Q: What is the target, and where does the binder sit?

A: It is a phage protein of the HK97 gp10 family, from Methanococcales. The binder, a nanobody, sits against several helices and a neighbouring strand.

Q: The target sequence is: MGDFKIDVKIDKNILTMKDEMFKNLQDAVKTATLMVKEEVKENIMTGYEKADLGWKPISKSYEKQLEKKGLLPHNGLFSPKQDKKKLQDSISVKFRSGGLTGIITTDRPYAIYVEKGTSKMPARPFFEPALKRKQKEVEEIIKNAIEDSLK

The starting nanobody is: QVQLQESGGGLVQAGGSLRLSCAASGNIDSVLLAGWYRQAPGKEREFVAGIIYNGRTIYADSVKGRFTISRDNAKNTVYLQMNSLKPEDTAVYYCAVTAIVFGGSFEIASYWGQGTQVTVSS

Predicted starting complex, target first:
Amino acid sequence: MGDFKIDVKIDKNILTMKDEMFKNLQDAVKTATLMVKEEVKENIMTGYEKADLGWKPISKSYEKQLEKKGLLPHNGLFSPKQDKKKLQDSISVKFRSGGLTGIITTDRPYAIYVEKGTSKMPARPFFEPALKRKQKEVEEIIKNAIEDSLK
Amino acid sequence: QVQLQESGGGLVQAGGSLRLSCAASGNIDSVLLAGWYRQAPGKEREFVAGIIYNGRTIYADSVKGRFTISRDNAKNTVYLQMNSLKPEDTAVYYCAVTAIVFGGSFEIASYWGQGTQVTVSS
């Protein structure tokens, strides 16, 4: 399962200090989860343009097939443009634990093989790098929610 | 995966001082909150002092002016300096840390130490 999550498991003793902290953390988790979701979608759509993802180029044979179909240039994961609505449009969010767990997921069964690769296909990760790239921003969103709750 | 080790407890005369230490180890990306809690026999665990990631401190009214919380980020260690100790301060003192752990998901979780006994005799 290709689930990636932002999971806030606050100790009950801290939460019972202020109801406001619970509300602020719910809002922070929602904001952070949606931000990472958009980064996931951007990786799928433009990941070949992002050198830090390390995706192998398409083969020359496949590039020639795309050229014959009028589908160059391509700049995304398995992208010609007519395919862009399949994977990137399948990225959705779910919230659990009263909104303190944000989950970014897809119902496409092939997504895990794209992310992690197989013996015959190199990995082209789009989930994990999105969270890593946004890690500092997610941290700051959560820190601000905690600080606001203490004043 | 995070482990906390308290030290520095013991027996002390009223009016004396102790310094508690709490060393955190394990896979910690960032500490958001750290604090000290205590539990006297027959009572519920209560908040004593806390310190947040930006250095701001919070104290229970019963310890203000007598206790000081601090931390050493290089050692991942939190301290509680306890001065002017009273018999009412007798309790098991627990360290707690709320930390960010990043591994493949982003997780915030709270961890507790095993506790250290503080006994203040009159």

What holds them together?

A: Mostly hydrophobic side chains in the binding loops, CDR1 to CDR3, along with hydrogen bonds. Every structure and effect on binding here is computed, not measured. Numbering runs sequentially along each chain, not by an antibody scheme. Each edit alters the working design, meaning the best nanobody so far.

Q: In CDR1, Asp29 grazes target Glu139 and Leu32 rests on target Lys143 and Ile146; in CDR3, Phe102 meets target Leu131 and Gln135. Briefly: aspartate 29 to serine, leucine 32 to glycine, phenylalanine 102 to leucine, and binding?

A: They severely impair predicted binding, leaving no reliable placement on the target. Glycine probably removes useful packing and loosens CDR1, though the edits cannot be judged separately.

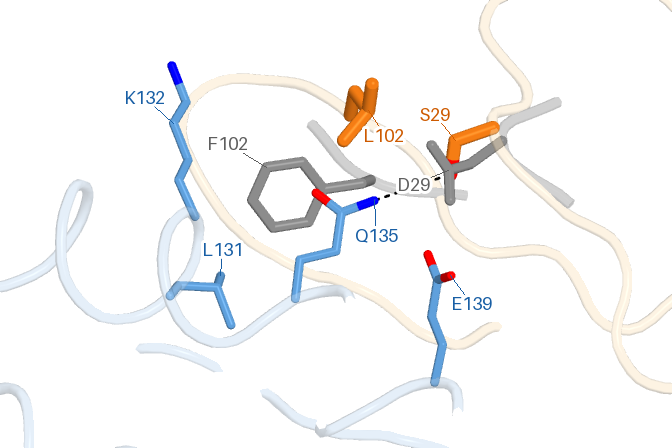
Phenylalanine 102 to leucine and aspartate 29 to serine, old side chains gray and new ones orange, with target Leu131, Gln135 and Glu139 in blue. In every panel, a dashed line is a polar contact in that particular model; the description keeps to bonds found in a majority of the models.

Q: In CDR3, Ile108 touches target Ile142 and hydrogen-bonds, backbone to backbone, with target Lys9. How does isoleucine 108 to threonine compare with the working design?

A: It falls short in predicted affinity. The nanobody shifts, pairing Thr108 with the backbone of target Asp7 and Val8 and bringing its framework Tyr37 against target Ile14. A polar side chain probably suits this greasy spot less well.

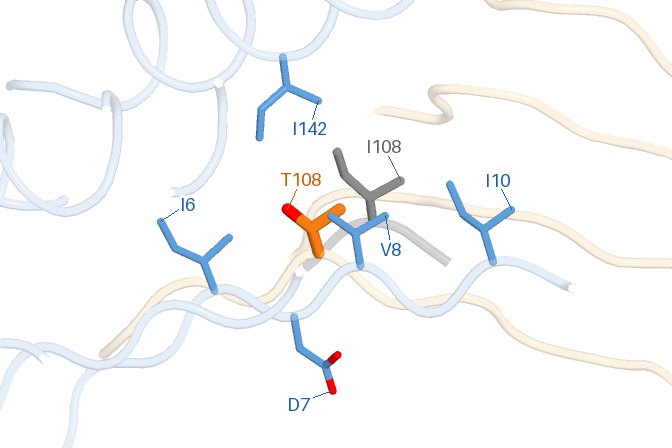
Isoleucine 108 to threonine, with target Asp7, Val8 and Ile142.

Q: CDR1's Leu33 lies against target Ile14. CDR3's Gly104 and Ser105 skim target Leu131, and the serine also skims target Phe4. With leucine 33 to arginine, glycine 104 to phenylalanine and serine 105 to alanine, would binding remain the same?

A: No, it is predicted to decrease sharply, and no dependable complex emerges. A charge against isoleucine, or bulk replacing a flexible glycine, could be responsible.

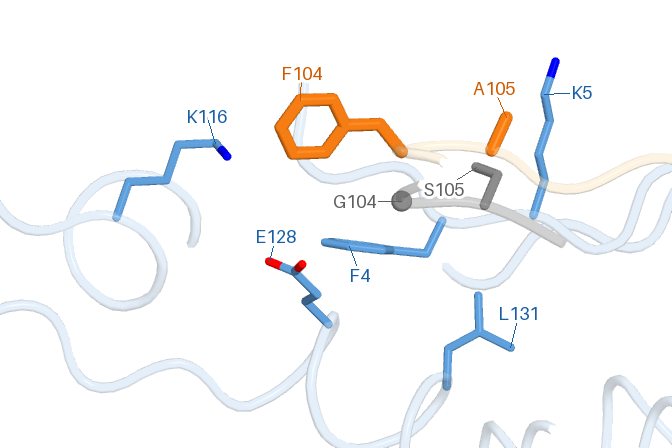
Glycine 104 to phenylalanine and serine 105 to alanine, overlaid on the earlier pose, with target Phe4 and Leu131.

Q: CDR2's Tyr53 leans on target Lys143 and hydrogen-bonds to target Glu147. Binder Ile108 meets target Lys9 and Ile142, and binder Ser110 touches target Asp11. How do tyrosine 53 to tryptophan, isoleucine 108 to valine and serine 110 to threonine change binding?

A: They boost predicted binding, and all three enter the working design. In a shifted pose, Trp53 keeps the lysine contact without the hydrogen bond. Val108 touches target Ile10 and pairs with the backbone of target Lys9 and Asp11, while Thr110's backbone bonds to that aspartate. Binder Phe106 also pairs with target Lys9, and framework Phe47 reaches target Met17. Closer pairing of CDR3 with the strand may explain the gain, but no single edit can take the credit.

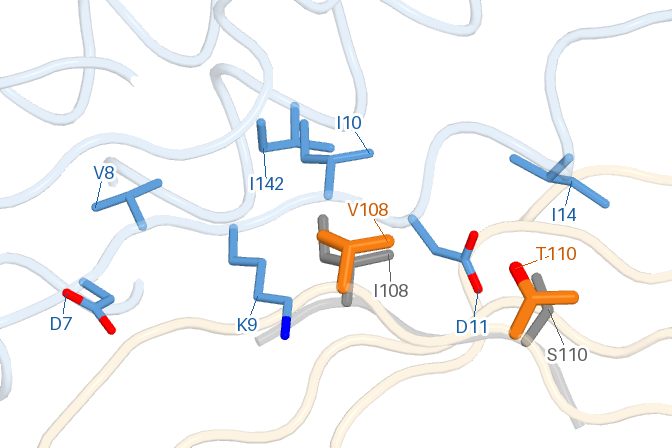
Isoleucine 108 to valine and serine 110 to threonine, with target Lys9, Ile10 and Asp11.

Q: Binder Trp53, Ile58 and Glu107 touch target Lys143, Leu150 and Lys9, respectively. Would you expect tryptophan 53 to histidine, isoleucine 58 to tryptophan and glutamate 107 to tryptophan to help?

A: No, modelled engagement seems about the same, so they are not kept. The pose moves: His53 bonds to target Glu147, Trp58 adds target Leu15, and Trp107 lies on target Lys5 and Asp7. Losses may offset this, including binder Asn54's bond to that same glutamate.

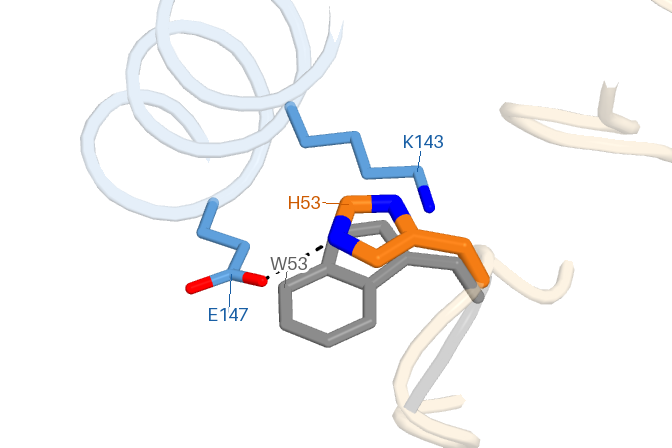
Tryptophan 53 to histidine, with target Lys143 and Glu147.

Q: CDR3's Ser105 now sits against target Asp7. Is serine 105 to lysine affinity-enhancing, affinity-reducing or affinity-neutral?

A: Affinity-neutral in the prediction, so serine stays. The lysine touches target Lys5 without forming a salt bridge to the aspartate, and binder Thr110 loses its bond to target Asp11. The added charge seems to buy nothing.

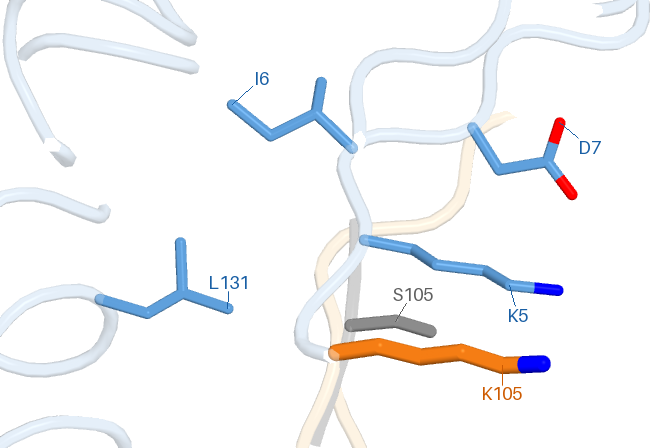
Serine 105 to lysine, with target Lys5 and Asp7.

Q: CDR1's Ser30 hydrogen-bonds to target Glu139, while binder Trp53 and Phe102 meet target Lys143 and Gln135. Briefly, what do serine 30 to tyrosine, tryptophan 53 to glutamate and phenylalanine 102 to serine do?

A: They greatly impair computed binding, and the nanobody's position becomes uncertain. Trading two aromatic rings for polar groups plausibly strips away packing, and tyrosine may not fit where serine does.

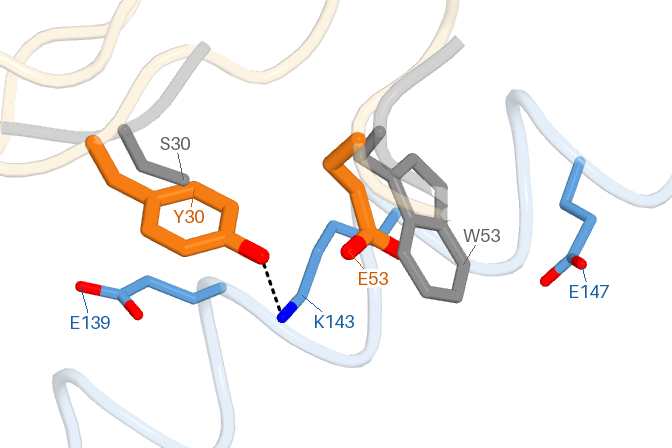
Tryptophan 53 to glutamate and serine 30 to tyrosine, with target Glu139, Lys143 and Glu147.

Q: Binder Leu32 contacts target Lys143 and Ile146; binder Phe102 and Ser105 contact target Gln135 and Asp7. How does a design with leucine 32 to asparagine, phenylalanine 102 to leucine and serine 105 to methionine compare?

A: It falls far short of the working design in predicted affinity, with no trustworthy pose. Again a large loss accompanies edits at both 32 and 102. Asparagine would plausibly cover the helix poorly, but its effect is not isolated.

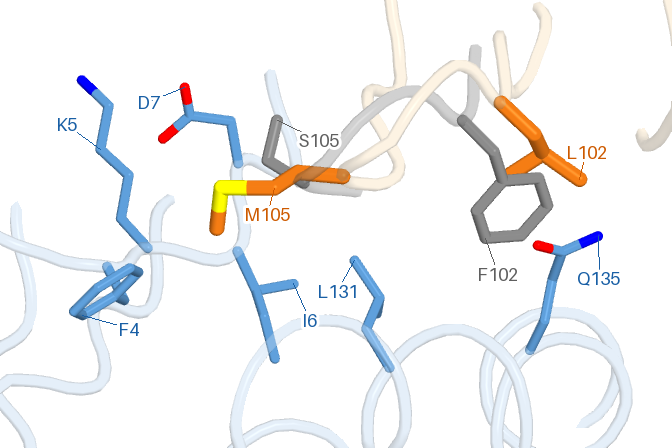
Serine 105 to methionine and phenylalanine 102 to leucine, with target Asp7, Leu131 and Gln135.

Q: CDR3's Phe106 pairs with the backbone of target Asp7 and Lys9, its ring among target Val8, Leu131, Val138 and Ile142. Binder Leu32 has those same helix contacts, and binder Ala96 has no lasting contact. With leucine 32 to tyrosine, alanine 96 to glycine and phenylalanine 106 to leucine, would binding remain the same?

A: No, it is predicted to decrease steeply. Tyr32 adds target Ile142 and Gly96 stays out of contact, but Leu106 retains only target Val138, and much of the strand pairing disappears. Tyrosine's bulk, a looser loop base or the smaller leucine could each unsettle CDR3.

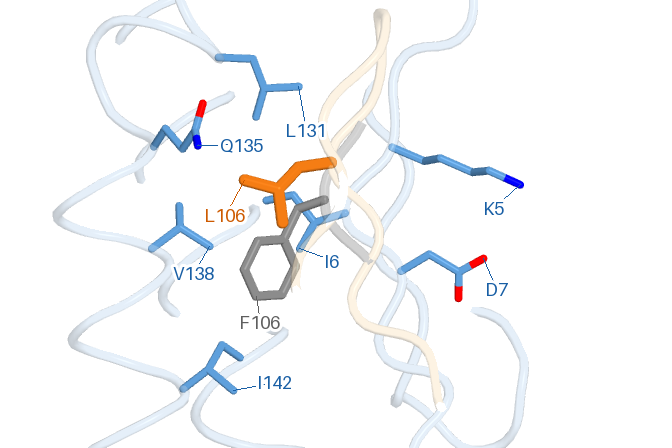
Phenylalanine 106 to leucine, with target Asp7, Leu131, Val138 and Ile142.

Q: Binder Leu33 nestles among target Ile14, Met17 and Ile146, while binder Val108 and Thr110 hold the target strand from Lys9 to Asp11. Explain how leucine 33 to tyrosine, valine 108 to methionine and threonine 110 to arginine change binding.

A: They erode predicted binding heavily. Met108 keeps the pairing and adds target Ile142 and Ile146, and Arg110 moves to target Asn13 and Ile14. However, Tyr33 only brushes target Met17, which binder Phe47 no longer touches. Poorer packing around that methionine is one likely cost.

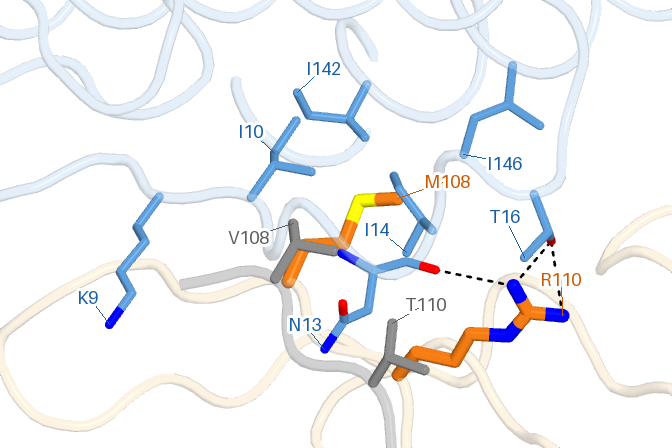
Valine 108 to methionine and threonine 110 to arginine, with target Ile10, Asn13, Ile14 and Ile142.

Q: Would you expect phenylalanine 106 to leucine to help by itself, given the ring's place between the target's strand and helix?

A: No, modelled engagement seems unaffected, and phenylalanine stays. Leu106 still meets target Asp7, Leu131 and Val138, while binder Phe102 gains target Leu131 and Lys132, perhaps compensating. The earlier loss with this edit therefore probably involves tyrosine 32, glycine 96 or the combination.

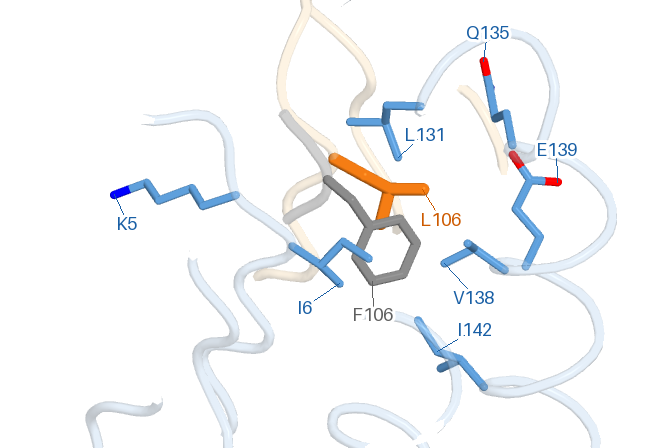
Phenylalanine 106 to leucine, with target Leu131, Val138 and Ile142.

Q: CDR2's Ile52 rests on target Leu150, and binder Ser105 and Glu107 on target Asp7 and Lys9. Briefly: isoleucine 52 to glutamine, serine 105 to lysine, glutamate 107 to tryptophan, and binding?

A: They badly impair predicted binding, and the complex has no convincing arrangement. The latter two edits are tolerated in other designs, so suspicion falls on polar glutamine beside the target's leucine, although the CDR3 edits might conflict when combined.

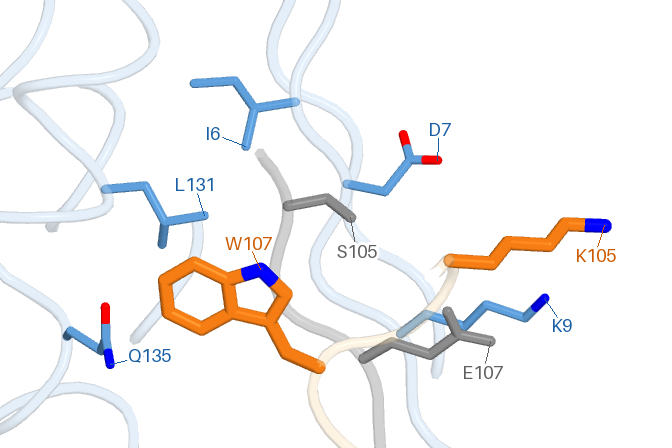
Serine 105 to lysine and glutamate 107 to tryptophan, overlaid on the earlier pose, with target Asp7 and Lys9.

Q: Binder Phe102 lies against target Gln135. How does phenylalanine 102 to isoleucine compare with the working design?

A: It matches it closely in predicted affinity and is not adopted. Isoleucine keeps the same contact, suggesting that a sizeable hydrophobic group suffices without being aromatic.

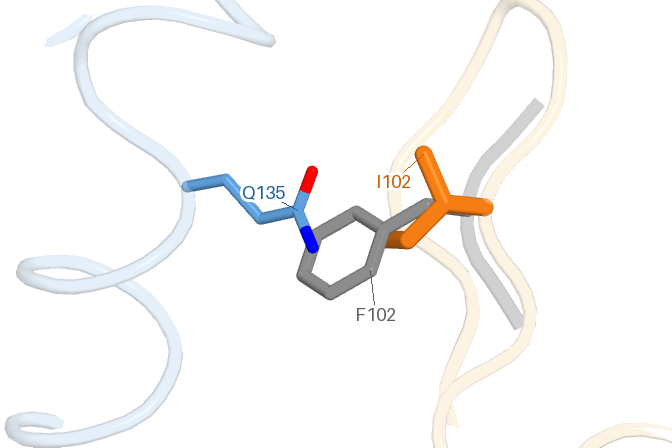
Phenylalanine 102 to isoleucine, with target Gln135.

Q: Binder Trp53 covers target Lys143. If tryptophan 53 to aspartate were the only difference, would binding remain the same?

A: No, computed binding decreases greatly, even though Asp53 forms a salt bridge with that lysine. Binder Glu107 also loses target Lys9. An exposed charge pair probably cannot replace a ring lying along the lysine's carbon chain, and nearby target Glu147 may repel the acid.

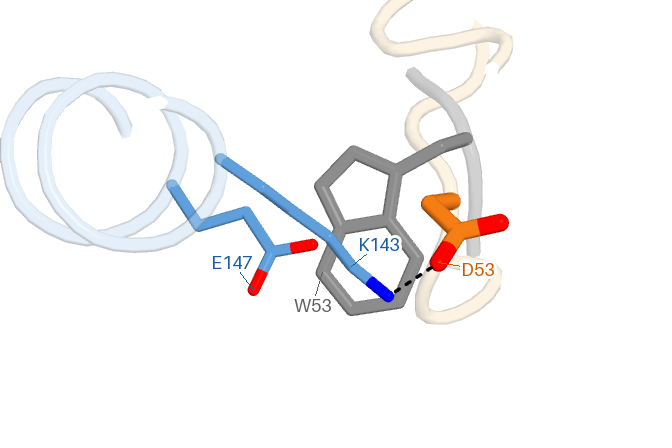
Tryptophan 53 to aspartate, with target Lys143 and Glu147.

Q: Binder Leu33 touches target Ile14, Met17 and Ile146. How does leucine 33 to phenylalanine change binding?

A: It leaves predicted binding much as is, so leucine stays. Phe33 keeps only target Ile14, and binder Phe106 loses some strand contact, but binder Tyr37 engages target Asn13 and Ile14. These changes seem to balance.

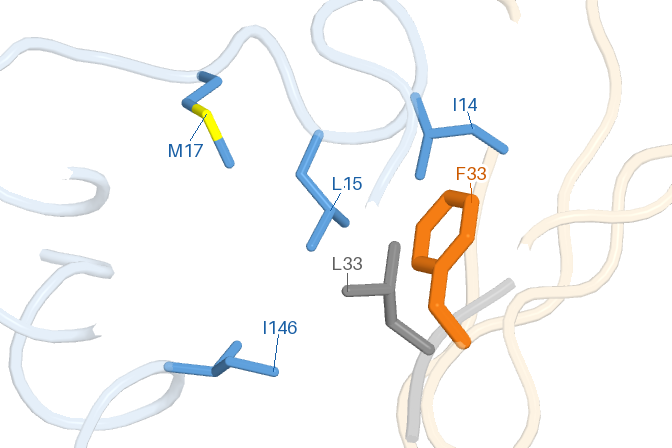
Leucine 33 to phenylalanine, with target Ile14, Met17 and Ile146.

Q: Binder Trp53, Ile100 and Ser105 meet target Lys143, Glu139 and Asp7, respectively. Should tryptophan 53 to glutamate, isoleucine 100 to histidine and serine 105 to tyrosine help?

A: No, they are expected to hinder engagement. His100 moves to target Gln135, and Tyr105 hardly reaches target Leu131. Glu53 forms a salt bridge with target Lys143, but both it and binder Asp29 lie near target Glu139, so repulsion may contribute.

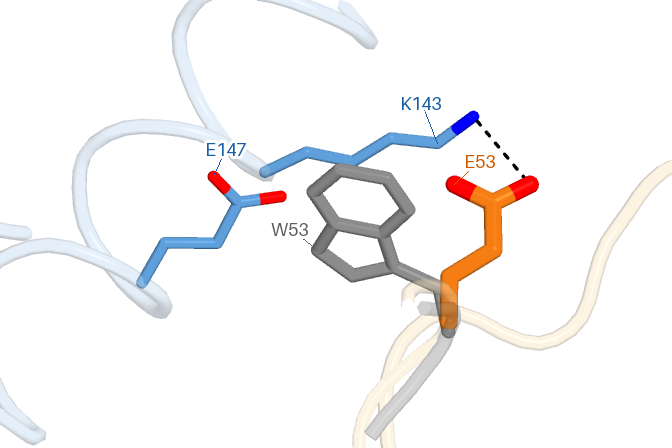
Tryptophan 53 to glutamate, with target Lys143 and Glu147.

Q: CDR3's Thr98 touches target Ile14. How would you categorise threonine 98 to isoleucine?

A: Affinity-enhancing in the prediction, and it joins the working design. Ile98 lies against target Asn13 and Ile14, binder Tyr37 bonds to that asparagine's backbone, and binder Phe102 adds target Leu131 and Lys132. Binder Leu32, Ile52 and Thr110 give up some contact. Replacing a hydroxyl with hydrocarbon probably suits the target's isoleucine better.

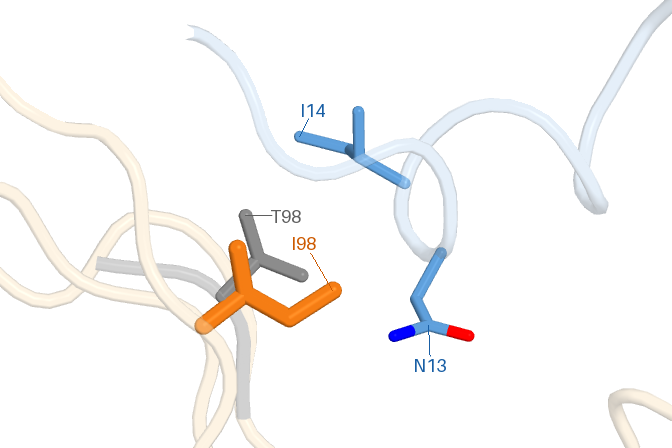
Threonine 98 to isoleucine, with target Asn13 and Ile14.

Q: Which design is best overall?

A: The one combining tyrosine 53 to tryptophan, threonine 98 to isoleucine, isoleucine 108 to valine and serine 110 to threonine. Its interface is confidently modelled, and its predicted binding is far better than the starting nanobody's. Its sequence is: QVQLQESGGGLVQAGGSLRLSCAASGNIDSVLLAGWYRQAPGKEREFVAGIIWNGRTIYADSVKGRFTISRDNAKNTVYLQMNSLKPEDTAVYYCAVIAIVFGGSFEVATYWGQGTQVTVSS

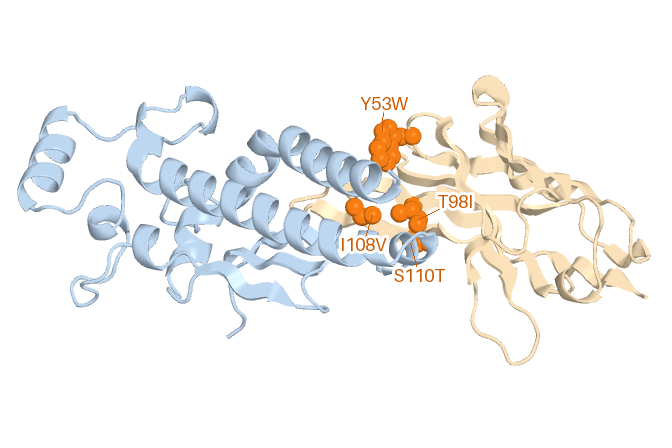
The final complex, target pale blue and binder pale orange, with side chains that differ from the start as orange spheres.

Q: What does this target want from a binder?

A: The predictions favor a CDR3 whose backbone, at 106 and 108, pairs with the target strand from Asp7 to Asp11, while hydrophobic side chains cover the adjoining helices. On the binder, that means valine at 108, phenylalanine or leucine at 106, phenylalanine or isoleucine at 102, isoleucine at 98, and leucine or phenylalanine at 33. They also favor a ring at 53 against target Lys143 and, less certainly because the evidence comes from combined edits, keeping binder Leu32 and Ile52.

They disfavor an acid at 53, even with a salt bridge, a polar threonine at 108, and replacing several packing residues at once with small or polar ones.